The binder, a nanobody, covers a mostly helical face of an RNA polymerase sigma-70 region 2 domain-containing protein from Microbacteriaceae. This surface mixes aromatic side chains with acidic and basic ones.

Target: MPSVTDLSDADLVDRTRSGNSTAFGELWRRHARAGRTIARSFTSIDADDLVAEAYTKIFHALSRGHGPIGSFRAYLFTTVRNVAST

Starting nanobody: QVQLQESGGGLVQAGGSLRLSCAASGTIFSILTMGWYRQAPGKERELVAGITPRGRTFYADSVKSRFTISRDNAKNTVYLQMNSLKPEDTAVYYCAALEFRPPFEFYWGQGTQVTVSS

Predicted starting complex, target first:
Amino acid sequence: MPSVTDLSDADLVDRTRSGNSTAFGELWRRHARAGRTIARSFTSIDADDLVAEAYTKIFHALSRGHGPIGSFRAYLFTTVRNVAST
Amino acid sequence: QVQLQESGGGLVQAGGSLRLSCAASGTIFSILTMGWYRQAPGKERELVAGITPRGRTFYADSVKSRFTISRDNAKNTVYLQMNSLKPEDTAVYYCAALEFRPPFEFYWGQGTQVTVSS
Repeated sequence: MPSVTDLSDADLVDRTRSGNSTAFGELWRRHARAGRTIARSFTSIDADDLVAEAYTKIFHALSRGHGPIGSFRAYLFTTVRNVAST
Repeated sequence: QVQLQESGGGLVQAGGSLRLSCAASGTIFSILTMGWYRQAPGKERELVAGITPRGRTFYADSVKSRFTISRDNAKNTVYLQMNSLKPEDTAVYYCAALEFRPPFEFYWGQGTQVTVSS
């Protein structure tokens, strides 16, 4: 059985929708650096807080059967941009 | 193991106020993103409010300006001040924590009932 580190982002997203928190943890491991870079491009406030809010909102969306359909990284960019504007 | 214990729920008349508390133990509280979720009968669980480790807050549109989330790191406690309560705020309210370290766990409290009568 493949470990979560061998799964595609799409597979990890699907498993997160089904309640697998380890799959969400792997999405975080893969994309947190990019999320931080994105956050720094929008604001002088603490990029870690923006990323934390964005990931909380992504987890919430996935738990409700929503969230990214295509690229996870594109969805992350949009979410960070939206949280930075508030 | 993170453990979350909610308190402060109850019955209140519309227009009233309640303050929910959630005490956390079993980890370093200061690194957790804390949140309040709610679930009304027949509805999906929804995010109400969240607060990041450094204190950034965020709210559902339906509760903005009426609810305030805060945290006290010295007491390992997160609070939800709920003002101007409406019957549609009736739900079980759950404290939640997200630990930003592998294997990332989303921890839930047992819930506290809030009932707003008209």

Numbering is sequential along each chain, not by an antibody scheme. All structures and binding changes here are computed, not measured. Each variant is compared with the reference, the best design so far.

## Position 103

Q: What does Pro103→Arg do in the binder's CDR3?

A: Computed binding goes up, and this becomes the reference. Neither residue holds a steady target contact, so the effect is probably indirect. Removing proline may let the loop resettle: binder Phe104 trades target Trp28 for Phe24 and Phe59, and binder Leu98 reaches target Thr56.

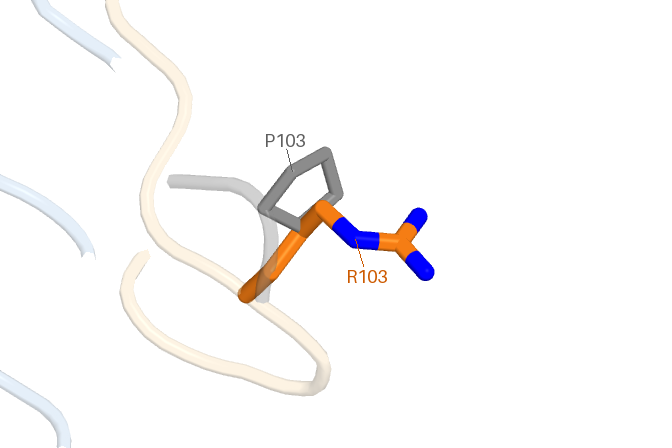
Pro103→Arg, with the old side chain gray and the new orange; target residues, blue in these close-ups, are too distant to appear. Only one of the repeated predictions is pictured each time, with dashes for its possible hydrogen bonds; the text follows the consensus of the predictions, so the two can differ.

## Position 56

Q: How does Arg56→Thr fare in CDR2?

A: It ranks worse. Arginine lies against target Asp49 and Leu50, forms a salt bridge with Glu53 and hydrogen-bonds to the Val83 backbone. Threonine, perhaps too short, keeps only Glu53, through packing and a hydrogen bond. The pose shifts, and binder Thr52 loses its hydrogen bond to Asp49.

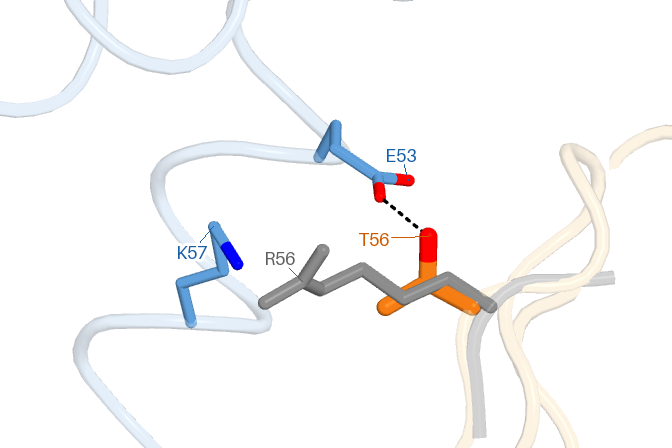
Arg56→Thr beside target Glu53 and Lys57.

## Position 100

Q: What follows from Phe100→Glu in CDR3?

A: The predicted effect is negative. Phenylalanine nestles against target Trp28, Ala52 and Tyr55, whereas glutamate touches only Trp28. A carboxylate probably suits this largely nonpolar patch poorly.

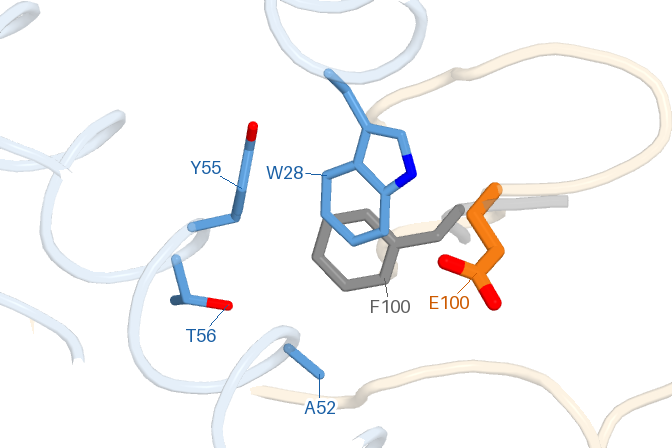
Phe100→Glu among target Trp28, Ala52, Tyr55 and Thr56.

## Position 106

Q: And the same exchange further along, Phe106→Glu?

A: It is predicted to strengthen binding and is carried forward. Glutamate keeps the old ring's contact with target Phe59 and adds Ser21, while binder Leu98 also reaches Phe59. This spot seems to border polar surface, where a charge is more easily accommodated.

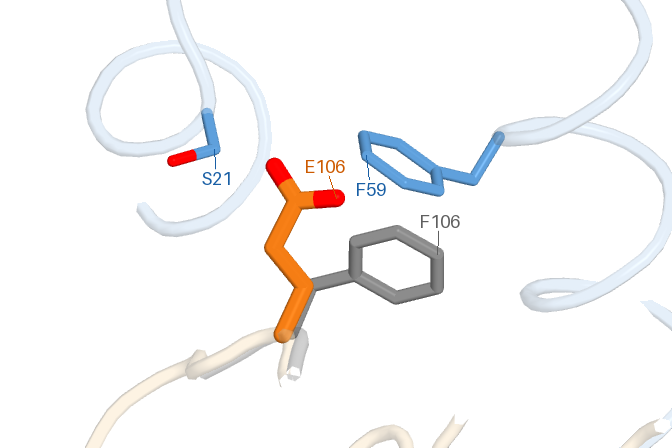
Phe106→Glu with target Ser21 and Phe59.

## Positions 53, 54 and 106

Q: What about Pro53→His/Arg54→Tyr/Glu106→Trp?

A: The variant ranks far worse, with no reliable placement on the target. In the reference, the first two residues meet target Asp49, proline only faintly, and the third meets Ser21 and Phe59. Three aromatic rings may crowd the interface, but none can be singled out.

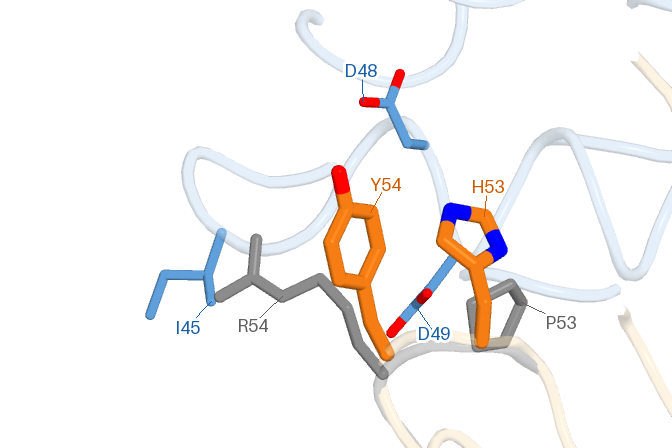
Pro53→His and Arg54→Tyr near target Ile45, Asp48 and Asp49.

## Position 104

Q: How does CDR3 take Phe104→Ile?

A: Computed binding drops sharply. The ring rests on target Ser21, Phe24, Gly25 and Phe59. Isoleucine retains Gly25 but otherwise moves to Trp28 and Tyr55, and binder Leu98 loses Phe59. Being hydrophobic is apparently not enough without the ring's shape and reach.

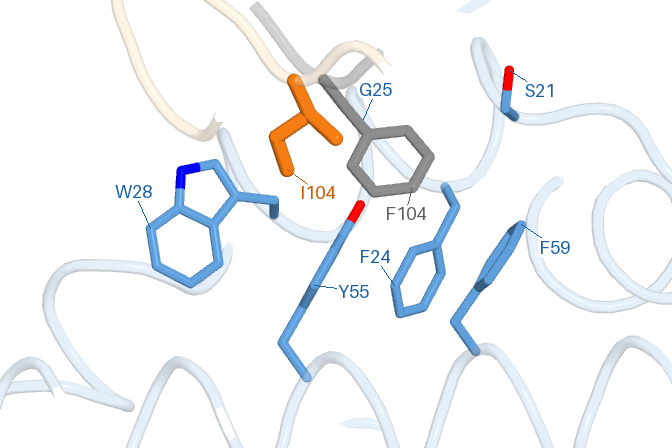
Phe104→Ile amid target Ser21, Phe24, Gly25, Trp28, Tyr55 and Phe59.

## Position 54

Q: What happens with Arg54→Pro in CDR2?

A: It is predicted to destabilize the complex severely. Both residues touch target Asp49, and binder Phe58 loses target Lys57, too little to explain the drop. A second proline after binder Pro53 may constrain the turn unfavorably.

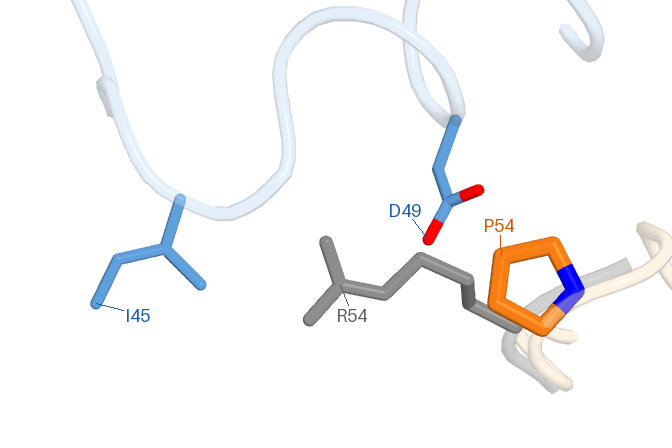
Arg54→Pro near target Ile45 and Asp49.

## Position 104 again

Q: What does Phe104→Ser do?

A: The predicted effect is strongly negative, and no dependable pose emerges. Small, polar serine presumably cannot cover target Phe24 and Phe59 as the ring does.

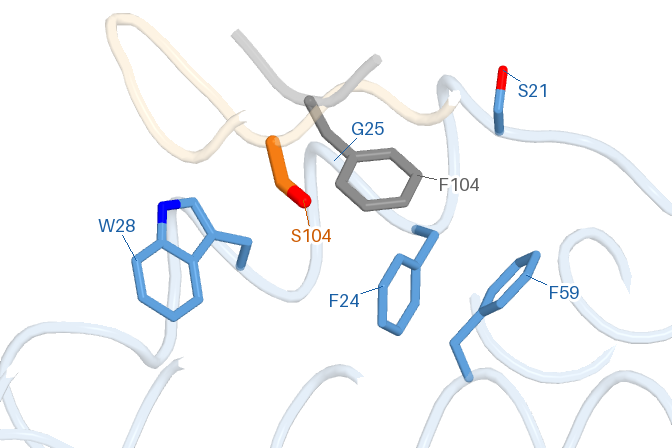
Phe104→Ser with target Ser21, Phe24, Gly25, Trp28 and Phe59.

## Position 100 again

Q: What does one added hydroxyl, Phe100→Tyr, change?

A: Computed binding falls steeply. Tyrosine keeps target Trp28, Ala52 and Tyr55 and even adds hydrogen bonds with Trp28 and Thr56, so the contacts do not explain the loss. Burying the hydroxyl may cost more than those bonds repay.

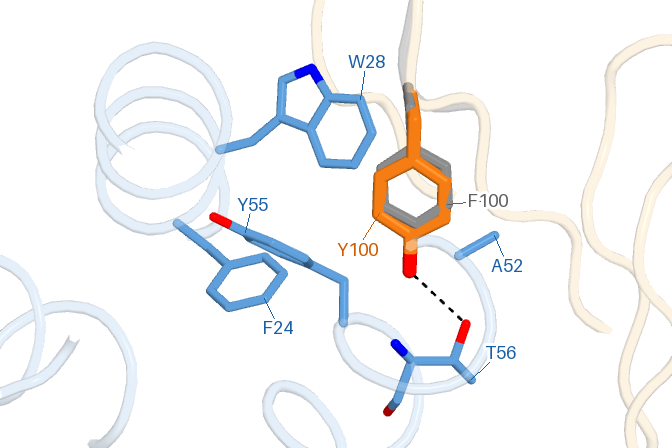
Phe100→Tyr among target Phe24, Trp28, Ala52, Tyr55 and Thr56.

## Positions 53, 54 and 101

Q: How does Pro53→Thr/Arg54→Gly/Arg101→Gly compare?

A: It ranks better, and all three mutations enter the reference. Thr53 grazes target Asp49 as proline does, while Gly54 replaces arginine's packing there with a backbone hydrogen bond. Gly101 only brushes target Gly25 and Trp28, giving up arginine's firmer contact with Trp28.

Binder Thr52 gains target Ala52, and binder Phe100 gains target Thr56, though binder Phe104 loses Gly25. More flexible loops may seat better, but the credit cannot be divided.

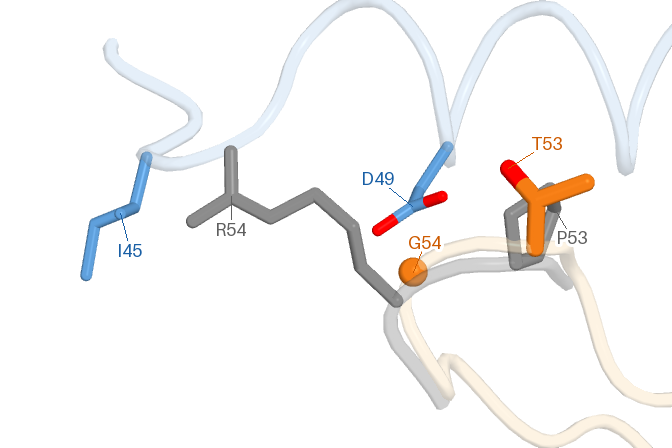
Pro53→Thr and Arg54→Gly near target Ile45 and Asp49.

## Positions 54, 98 and 104

Q: What comes of Gly54→Arg/Leu98→Tyr/Phe104→Ser?

A: It is predicted to weaken binding greatly, and its pose is uncertain. The mutations replace the glycine bonded to target Asp49, the leucine on Thr56 and Phe59, and the ring on Phe24. Ser104 alone already ranks far worse, so it could suffice, leaving the other two unjudged.

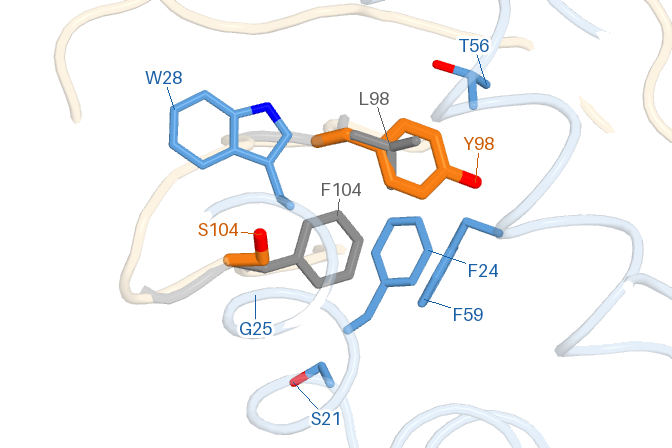
Leu98→Tyr and Phe104→Ser with target Ser21, Phe24, Gly25, Trp28, Thr56 and Phe59.

## Position 31

Q: Does Ile31→Ser in CDR1 matter?

A: Computed binding is essentially unchanged, and the reference stays. Neither side chain steadily touches the target, which probably explains the tolerance. Binder Glu44 loses contact with target Arg64 at no evident cost.

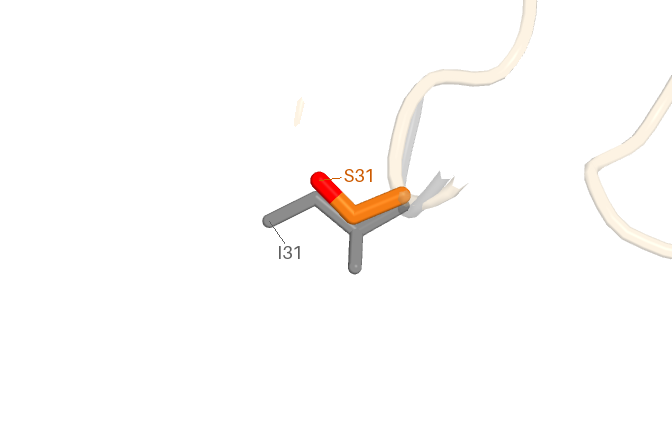
Ile31→Ser, with no target residue near enough to draw.

## Positions 56, 58 and 104

Q: How about Arg56→Lys/Phe58→Met/Phe104→Ile?

A: This ranks much worse and yields no trustworthy pose. Lysine keeps the charge of the arginine paired with target Glu53, and methionine replaces a ring lying on target Glu53 and Thr56. Neither can be judged, since Ile104 alone brings a large predicted loss.

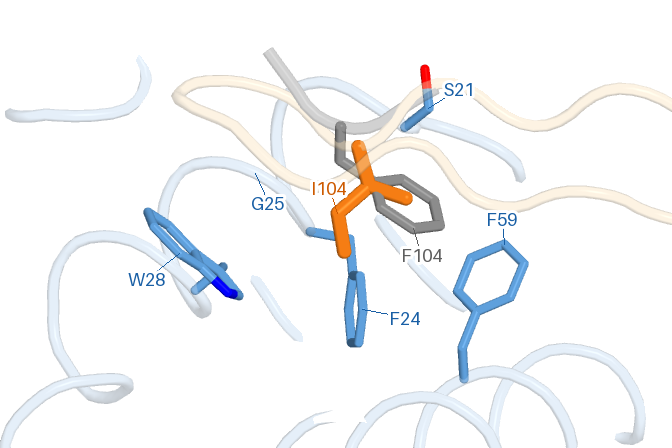
Phe104→Ile laid onto the earlier pose, with target Ser21, Phe24, Gly25, Trp28 and Phe59.

## Position 52

Q: What is the effect of Thr52→Lys in CDR2?

A: Computed binding plunges, and the binder cannot be placed with confidence. Threonine hydrogen-bonds to target Asp49 and fits against Asp49 and Ala52. Lysine complements the nearby acids in charge but is probably too long for the space.

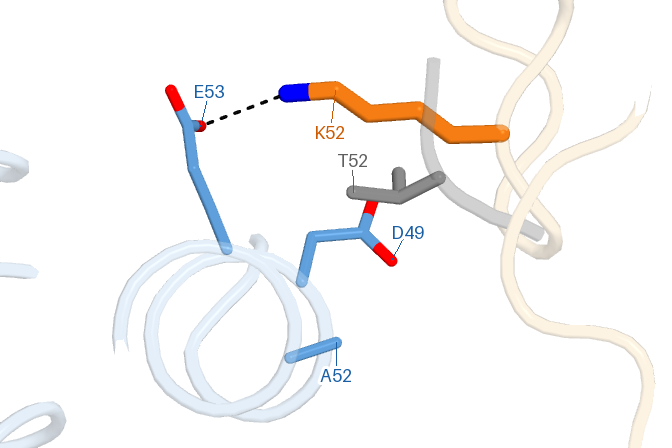
Thr52→Lys beside target Asp49, Ala52 and Glu53.

## Position 56 again

Q: Where does Arg56→His land?

A: The predicted effect is about neutral, so arginine remains. Histidine gives up target Leu50, Val83 and the salt bridge, but hydrogen-bonds to Glu53 and, unlike threonine, still touches Asp49. Spanning both acids may matter more than carrying a full charge.

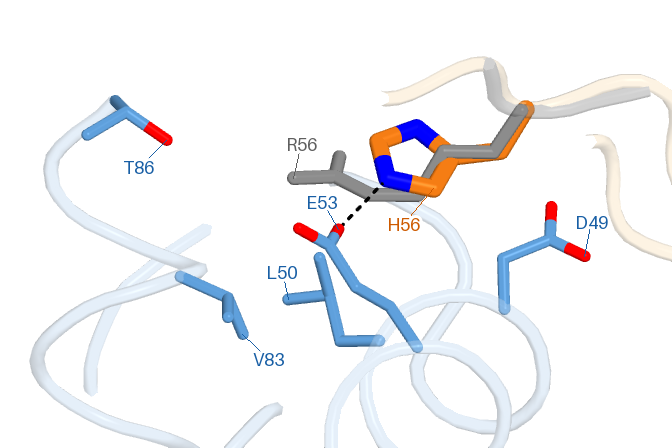
Arg56→His with target Asp49, Leu50, Glu53, Val83 and Thr86.

## Position 33

Q: What does Thr33→Phe do in CDR1?

A: It is predicted to destabilize the complex markedly. Threonine only skims target Ala52 and Thr56, while the ring presses on Thr56. Binder Thr52 loses target Ala52, and binder Leu47 loses its backbone hydrogen bond to target His60, suggesting that the bulk pries neighboring contacts apart.

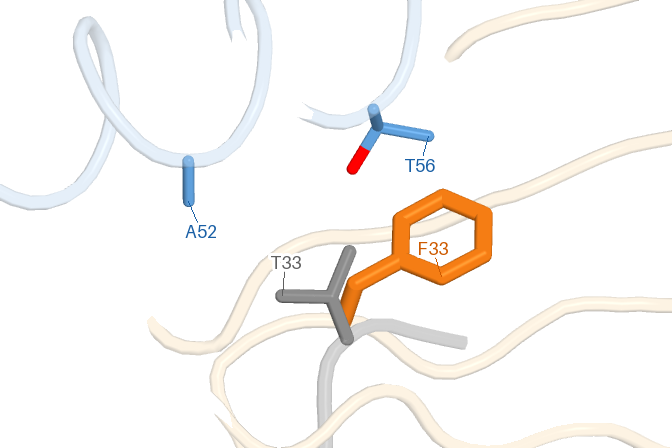
Thr33→Phe next to target Ala52 and Thr56.

## What the target wants

The best design carries Pro53→Thr/Arg54→Gly/Arg101→Gly/Pro103→Arg/Phe106→Glu. It ranks far better than the start, with a confidently predicted interface.

Final nanobody: QVQLQESGGGLVQAGGSLRLSCAASGTIFSILTMGWYRQAPGKERELVAGITTGGRTFYADSVKSRFTISRDNAKNTVYLQMNSLKPEDTAVYYCAALEFGPRFEEYWGQGTQVTVSS

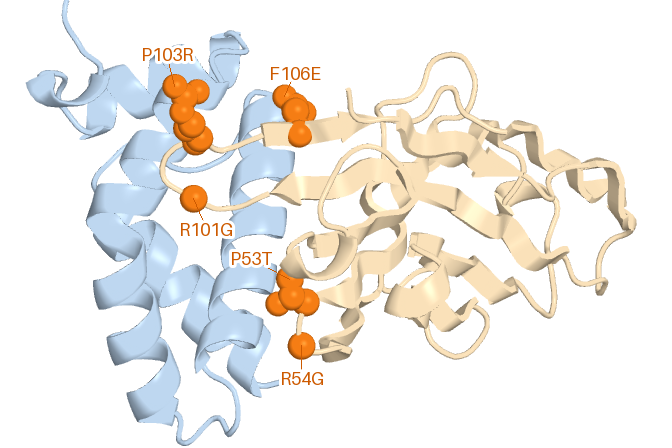
The final complex, target pale blue and binder pale orange, with side chains that differ from the start as orange spheres.

In CDR3, the predictions favor phenylalanine at 100, against target Trp28, Ala52, Tyr55 and Thr56, and at 104, against Ser21, Phe24 and Phe59. They prefer glutamate to phenylalanine at 106 and arginine to proline at 103.

Facing target Asp49 and Glu53, they favor a compact hydrogen-bonding threonine at binder position 52 and arginine or histidine at 56. Binder Thr53, Gly54 and Gly101 are supported only as a set. Binder Tyr37, Glu44 and Leu47 cover target His60 and Arg64, while binder Phe58 and Leu98 meet target Thr56, though none is tested alone.

The predictions argue against glutamate or tyrosine at binder position 100, losing the ring at 104, proline at 54, threonine at 56, and large side chains at 33 or 52. Fit appears to count for more here than extra hydrogen bonds or matching charge.